# Designing a minibinder against a Bacillales dehydrogenase

The target is a dehydrogenase from Bacillales, and the chain used here may be a single domain of it. The binding site is made up of several β-strands, the neighbouring loops and the N-terminus.

Target sequence: MSQLYRITRAFQENGESEASGISLEECKAYFASKPDFTYTTVFTVKGQTTMSIEGEFFMWSFGEAQIPFRHFQGDIYVSGTNKAVIPIMMEVAGDLRADVAEA

Starting design, a 90-residue minibinder: SKEEKEKALKNFRKYLKELKKKGDDEMFMILQLFLSALAHGDFDGMKIDVDEDDEAGKWLVIFIEILKDSKDRKKLVKEFMKAIDKVMNQ

In silico complex, binder last:
Amino acid sequence: MSQLYRITRAFQENGESEASGISLEECKAYFASKPDFTYTTVFTVKGQTTMSIEGEFFMWSFGEAQIPFRHFQGDIYVSGTNKAVIPIMMEVAGDLRADVAEA
Amino acid sequence: SKEEKEKALKNFRKYLKELKKKGDDEMFMILQLFLSALAHGDFDGMKIDVDEDDEAGKWLVIFIEILKDSKDRKKLVKEFMKAIDKVMNQ
């Protein structure tokens, strides 16, 4: 059972088509209205090993934490590792008329 | 091979247990995103910077390259996602 979630329209009628998913344009417009989200194209984690991944990211600021919401091929991927993200993840899904599923 | 897959999974669990001791949730998050990208064949945007004395990082680079070349990549990603889930929920 994965702790990675996706916000998706795939379970709706004809939702399996990427053309019916959440477009990047819609995603950018939505998150631009949300004060705690910041757009970036790279997510970097620095530590003993530094890892980075390119993509379309909307970083949720929660205290000092930055939690990535990654748009990819009509879905938005969100890690549930920090459980504080669950309420905002459900809010975003509702606002975008989408569902939350395990990725 | 099956033996190589089981060795890789064992080593990954060991790595995750060490990572959990540090309590750094962001490393778990980016590992999940790496695995998701691998399952979708999205190889080009992932980067790992490894210092000369970072043995865990050197292993992680090899681990990612093995996954890129595997015929069973999607199945392996599912197994490794489950390993992360188990460690995070224990």

The binder lays helix 2 across the target's strands. Its strand 1 and the preceding loop form backbone hydrogen bonds with target Thr50, Ser52 and Glu54, while helix 4 meets the target's N-terminus. All structures and effects described here come from computation, not from experiment. Each step makes a mutation in the incumbent, the best design so far, and is judged against it.

## The strand pairing and the middle of helix 2

We begin with G45A, in the binder loop leading into strand 1. The variant's predicted affinity rises above that of the starting design. Gly45 makes a backbone hydrogen bond with target Glu54, and alanine keeps this bond while resting against the same residue. Nearby, binder Lys47 gains a salt bridge to target Glu54, and binder Met46 leaves target Ile53. The methyl group may help both by adding contact and by restraining a flexible loop. G45A is carried forward.

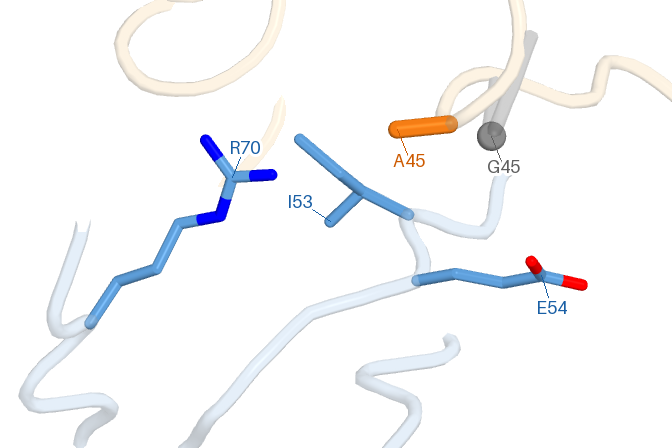
G45A near target Ile53, Glu54 and Arg70, with the old side chain in gray, the new one in orange and target residues in blue. Here and below, any dashes link polar atoms that lie close in one sampled model; only those that persist from model to model count as bonds in the text.

For L33W, in binder helix 2, we'd expect binding to be far weaker than the incumbent's. Leu33 sits against target Phe43, Pro68 and Arg70. Tryptophan retains these and also reaches target Leu4, Ile53, Phe57, Tyr77, Val78 and Ser79. However, binder Asp25 and Met29 lose target Thr81, and binder Ile30 loses target Ile53. The bulky ring probably disturbs the seating of the helix, so touching more residues need not mean fitting better.

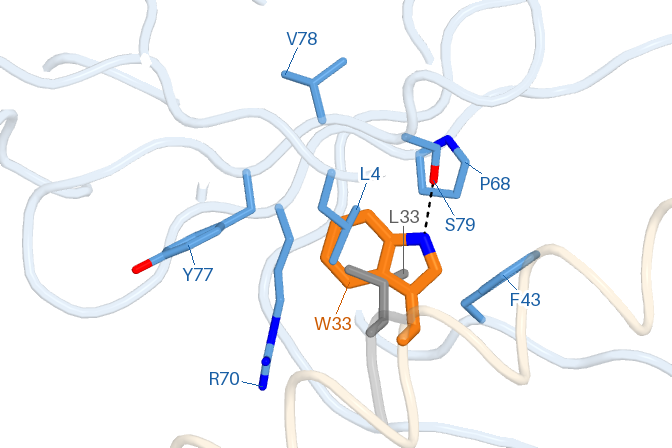
L33W among target Leu4, Phe43, Pro68, Arg70, Tyr77 and Ser79.

The predicted verdict on D54T, in the binder loop after strand 1, is greatly worsened binding. Asp54 lies against target Gln48 and hydrogen-bonds to target Thr49, whereas threonine only grazes them. A β-branched side chain with a hydroxyl apparently cannot stand in for the carboxylate here, although both are polar.

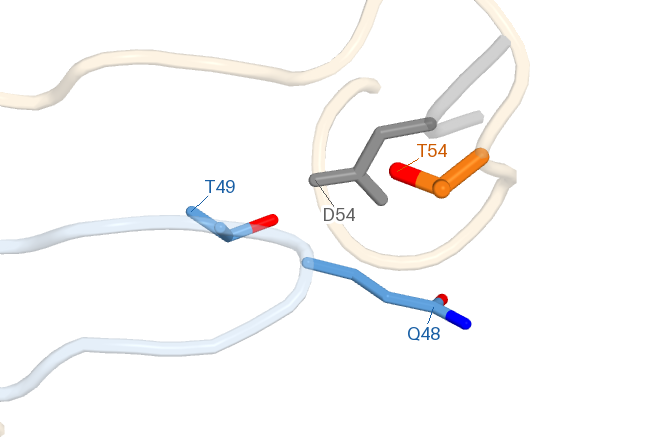
D54T beside target Gln48 and Thr49.

With L33R, back in helix 2, predicted affinity sinks far below the incumbent's. Arginine keeps leucine's contacts with target Phe43 and Pro68, trades target Arg70 for Ile53 and Tyr77, and hydrogen-bonds to target Ser79 and the Pro68 backbone. Meanwhile binder Asp25 and Gln32 lose interactions with target Thr81, and binder Leu31 loses target Met51. The new bonds probably cannot repay the cost of putting a long, positive side chain in a largely nonpolar spot near the target's own arginine.

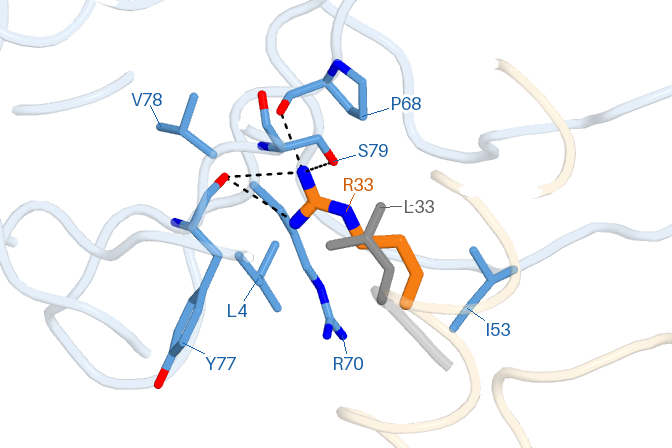
L33R with target Ile53, Pro68, Arg70, Tyr77 and Ser79.

## Around target Met51

For L60Y, in binder helix 3, we'd expect binding on par with the incumbent's. Leucine and tyrosine both contact target Met51. Binder Asp51 gains a contact with target Gln48 and a backbone hydrogen bond to target Thr49, but the salt bridge from binder Lys47 disappears. These changes may cancel, and Leu60 stays.

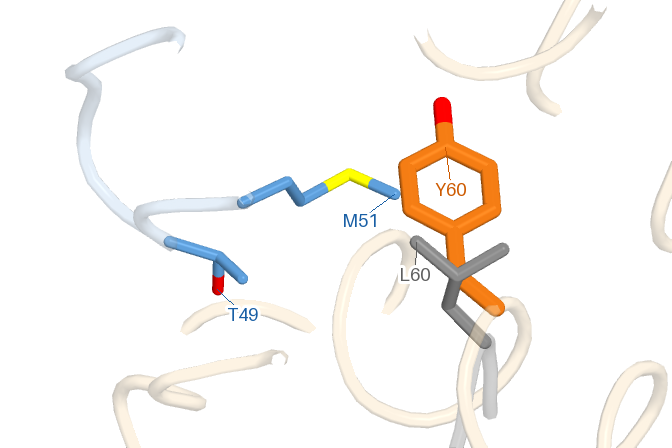
L60Y next to target Thr49 and Met51.

The computed verdict on F34M, in binder helix 2, is worsened binding. Phe34 covers target Met51, Ser52 and Ile53. Methionine no longer reaches Ser52, and binder Lys47 again loses its salt bridge. A flat, rigid ring probably covers this stretch of strand better than a flexible chain does.

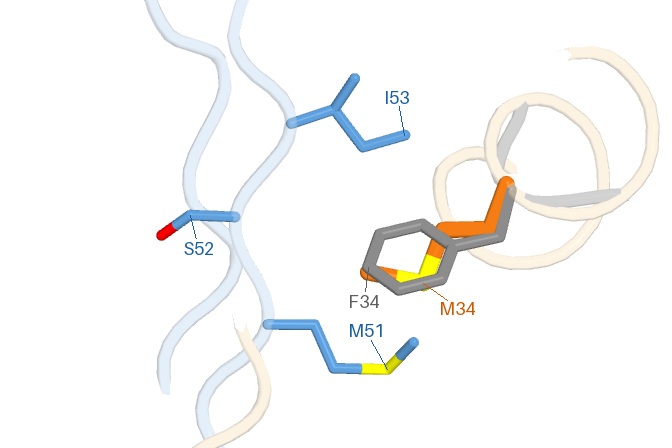
F34M against target Met51, Ser52 and Ile53.

At the same position, the F34L variant's modelled affinity falls below the incumbent's. Leucine only brushes target Met51 and Ile53, and it misses Ser52. Since both replacements are hydrophobic, the inference is that phenylalanine's reach and shape matter as well as its greasiness.

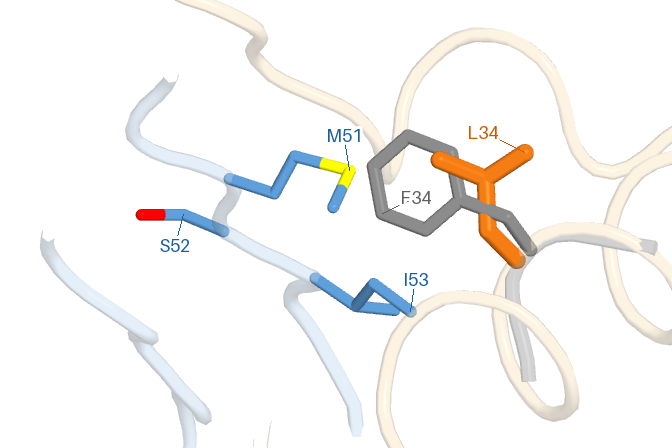
F34L against target Met51, Ser52 and Ile53.

For M27K, earlier in helix 2, we'd expect binding to match the incumbent's. Met27 touches target Val45 and Met51. Lysine keeps Val45, gives up Met51 and hydrogen-bonds to the backbone of target Thr49, while binder Asp51 picks up target Gln48. Lysine's hydrocarbon stem may partly imitate methionine, with its charged tip making up the difference. The mutation is not kept.

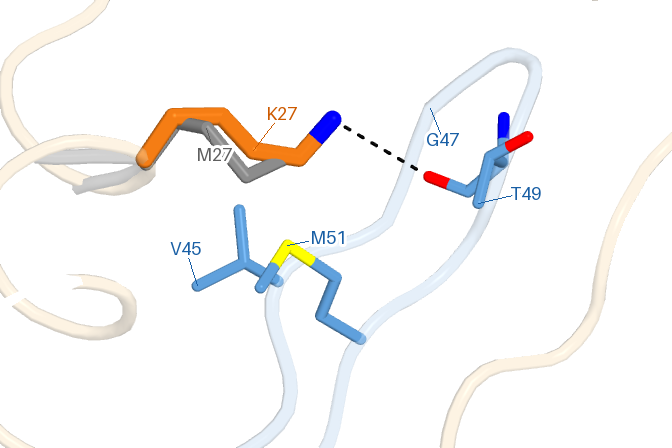
M27K near target Val45, Gly47, Thr49 and Met51.

The predicted verdict on I30F, a turn further along the helix, is much worse binding. Ile30 nestles among target Phe43, Val45, Met51, Ser52 and Ile53, and phenylalanine has the same partners. Its binder neighbours shift, however: Leu31, Leu33 and Phe34 lose target Met51, Arg70 and Ser52, respectively, while Glu26 and Leu33 gain target Phe43 and Tyr77. This suggests that the ring crowds a space that isoleucine already fills.

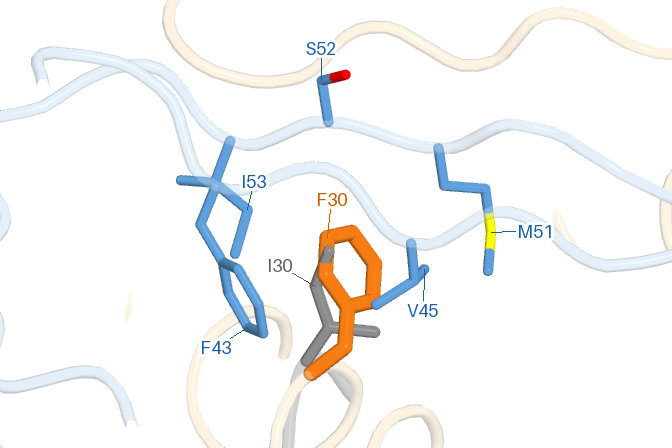
I30F among target Phe43, Val45, Met51, Ser52 and Ile53.

## Along helices 2 and 4

With D25E, near the start of binder helix 2, predicted affinity climbs above the incumbent's. Asp25 contacts target Thr81. Glutamate preserves that contact and extends to target Asn82, forming a hydrogen bond with it. The charge is unchanged, so the likely benefit is the reach of an extra methylene group. The incumbent now carries G45A and D25E.

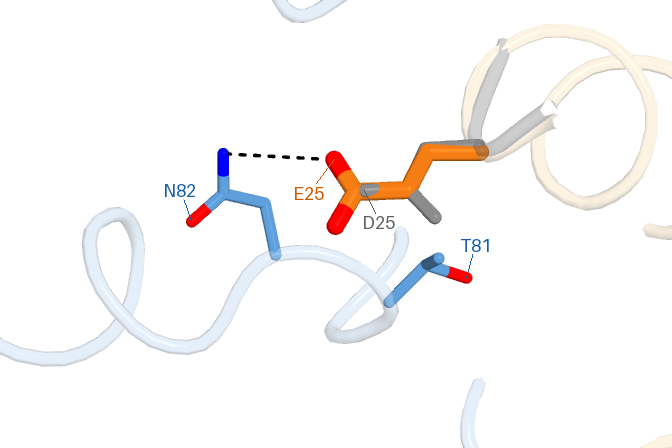
D25E beside target Thr81 and Asn82.

For D85E, in binder helix 4, we'd expect binding about equal to the new incumbent's. Asp85 rests against target Met1 and Ser2 and hydrogen-bonds to the Met1 backbone. Glutamate exchanges all this for contact with target Gln3. Here the same lengthening merely changes partners, perhaps because a chain end is accommodating. Asp85 remains.

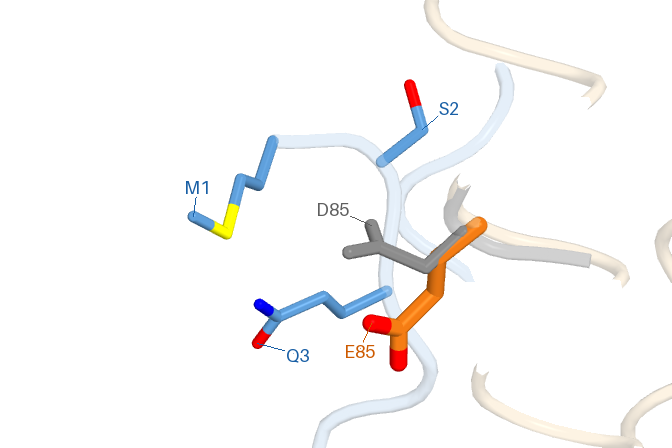
D85E with target Met1, Ser2 and Gln3.

The computed verdict on S36H, in binder helix 2, is steady binding. Ser36 hardly reaches target Leu4 and Tyr77. Histidine engages both, adds target Phe72 and hydrogen-bonds to Tyr77. Yet binder His40 loses its own contact and hydrogen bond with that tyrosine. One histidine seems simply to take over from the other, and the incumbent stands.

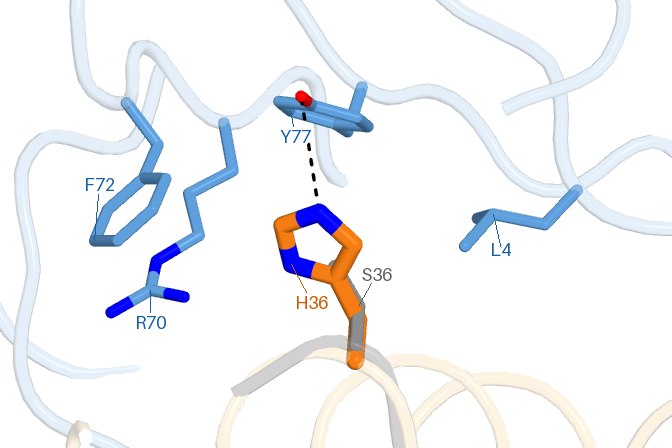
S36H near target Leu4, Arg70, Phe72 and Tyr77.

The L33H variant's predicted affinity drops below the incumbent's. Histidine abandons leucine's contacts with target Phe43, Pro68 and Arg70 and meets only target Tyr77. Taken with tryptophan and arginine, this suggests that this part of helix 2 needs a medium-sized aliphatic side chain.

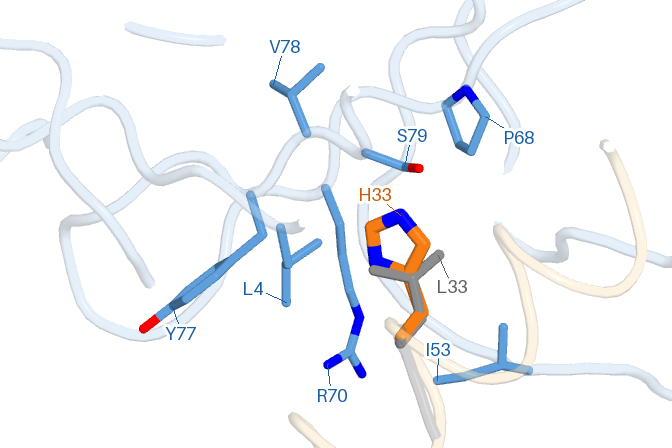
L33H with target Ile53, Pro68, Arg70, Tyr77 and Ser79.

For M88L, near the end of binder helix 4, we'd expect weaker binding than the incumbent's. In the incumbent, Met88 only skims target Thr81. Leucine settles against target Gln3 and Thr81, and binder Asp85 gains a hydrogen bond to the Gln3 backbone. These added contacts do not explain the decline.

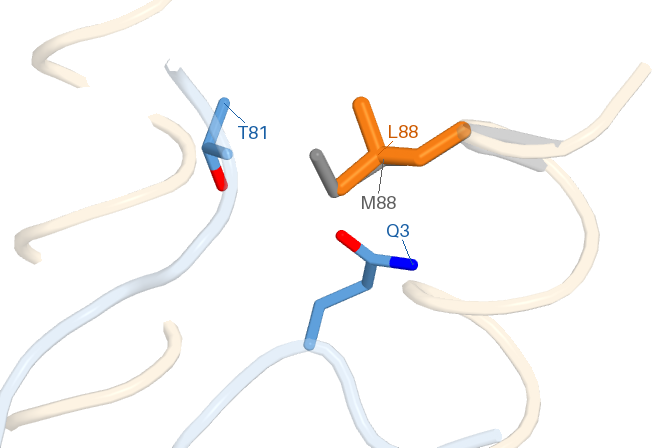
M88L beside target Gln3 and Thr81.

The predicted verdict on H40Y, at the far end of binder helix 2, is worsened binding. Both side chains lie against target Phe72 and Tyr77 and hydrogen-bond to Tyr77. The smaller histidine ring may fit more comfortably, but the contacts reveal no cause.

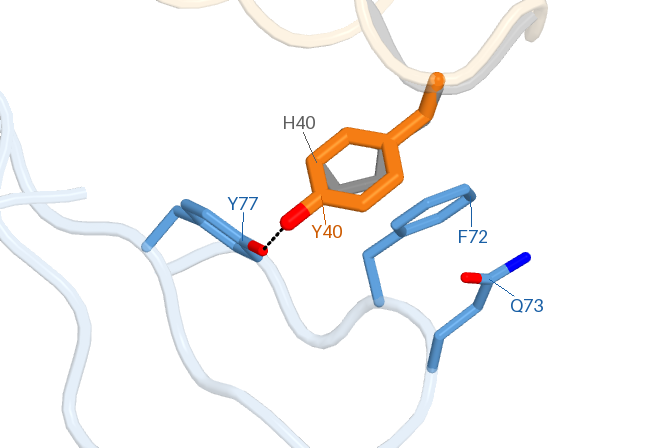
H40Y near target Phe72, Gln73 and Tyr77.

## Strand 1 and the rim of the interface

With I48V, in binder strand 1, modelled affinity sinks below the incumbent's. Valine, like isoleucine, touches target Met51, and binder Asp54 gains a hydrogen bond to the backbone of target Thr49. Being a carbon shorter, valine probably fits less snugly against the methionine.

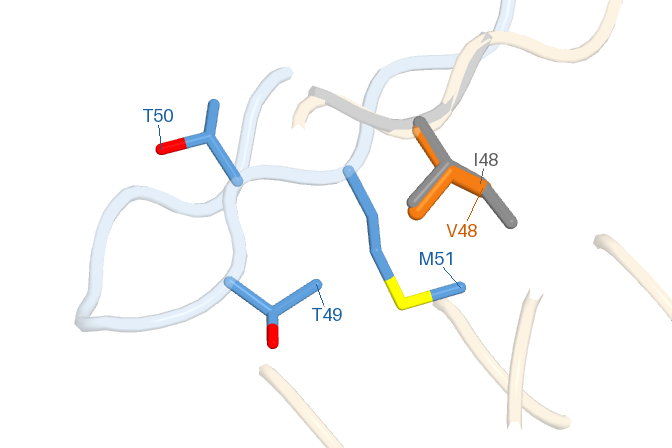
I48V alongside target Thr49, Thr50 and Met51.

For M88E, back in helix 4, we'd expect binding to be weaker than the incumbent's. Where methionine makes only glancing contact, glutamate meets target Ser2 and Thr81 and hydrogen-bonds to Thr81. Binder Asp54 also gains contact with target Thr49. As with leucine, closer contact accompanies a poorer prediction, and the reason is unclear.

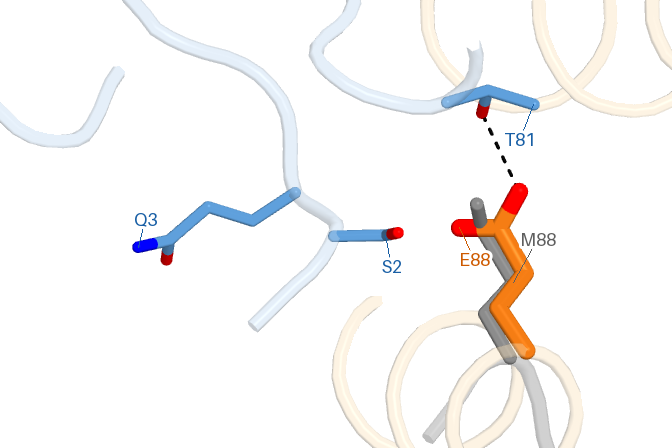
M88E with target Ser2, Gln3 and Thr81.

The computed verdict on E26A, early in binder helix 2, is worsened binding. Both glutamate and alanine touch target Val45, and far away binder Asp85 gains a hydrogen bond to the backbone of target Gln3. Glutamate's length or charge may contribute, though no lost contact accounts for the result.

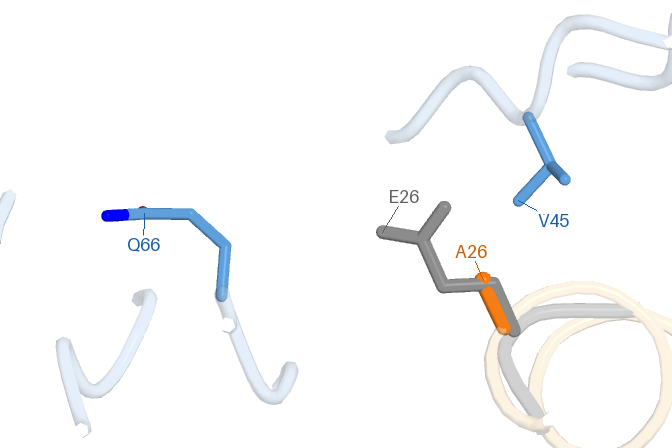
E26A near target Val45 and Gln66.

With A45N, in the binder loop before strand 1, predicted affinity falls below the incumbent's. Asparagine retains alanine's backbone hydrogen bond and contact with target Glu54. Target Ile53 regains binder Met46 but loses binder Phe34, and binder Asp54 adds a hydrogen bond to the backbone of target Thr49. Alanine may offer more support than glycine without unsettling its neighbours as the larger, polar asparagine seems to.

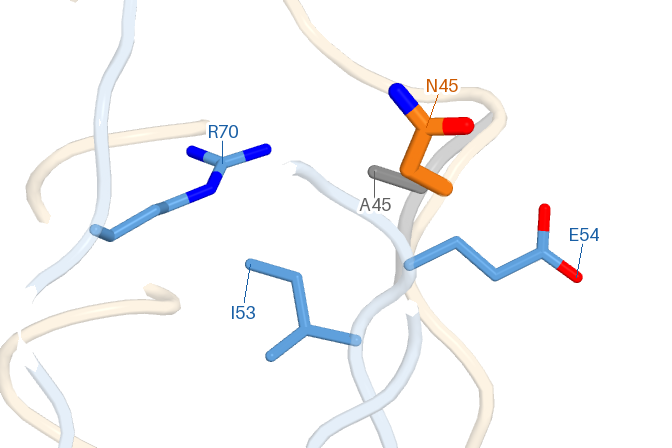
A45N near target Ile53, Glu54 and Arg70.

## What this target wants

The best design overall carries G45A and D25E. It is predicted to bind better than the starting design, and its interface is modelled with confidence.

Final sequence: SKEEKEKALKNFRKYLKELKKKGDEEMFMILQLFLSALAHGDFDAMKIDVDEDDEAGKWLVIFIEILKDSKDRKKLVKEFMKAIDKVMNQ

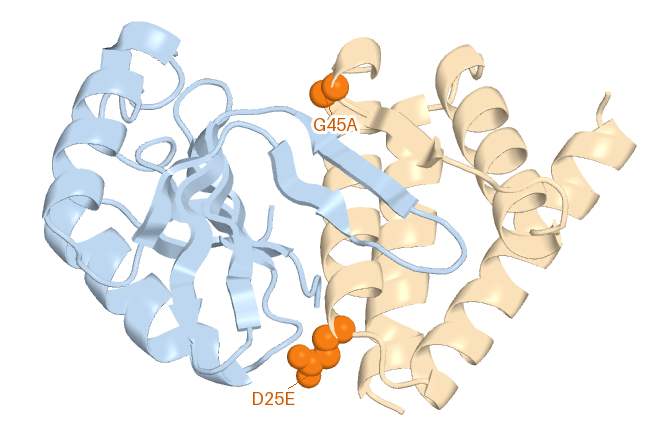
The final complex, with the target in pale blue, the binder in pale orange and the side chains changed by D25E and G45A as orange spheres.

The predictions favor a closely fitted hydrophobic core over target Phe43, Met51, Ile53 and Pro68. On the binder, this means medium-sized aliphatic side chains at Ile30 and Leu33, an aromatic ring at Phe34 and the full length of Ile48. Beside the core, they favor a design that pairs its backbone with the target's strand and has a small alanine at binder position 45.

At the rim, they favor polar side chains of suitable reach: binder Glu25 for target Asn82, binder Asp54 for target Gln48 and Thr49, and binder His40 for target Phe72 and Tyr77. Binder Glu26 and Met88 are also preferred to the replacements tried, for less evident reasons. Binder positions 27, 36, 60 and 85 each tolerate the mutation tested, without gain.

The changes to avoid most, judging by the predicted losses, are bulky rings at binder positions 30 and 33, arginine at 33, and giving up the interactions of Asp54. A new contact is worth little if it displaces those that its neighbours already make.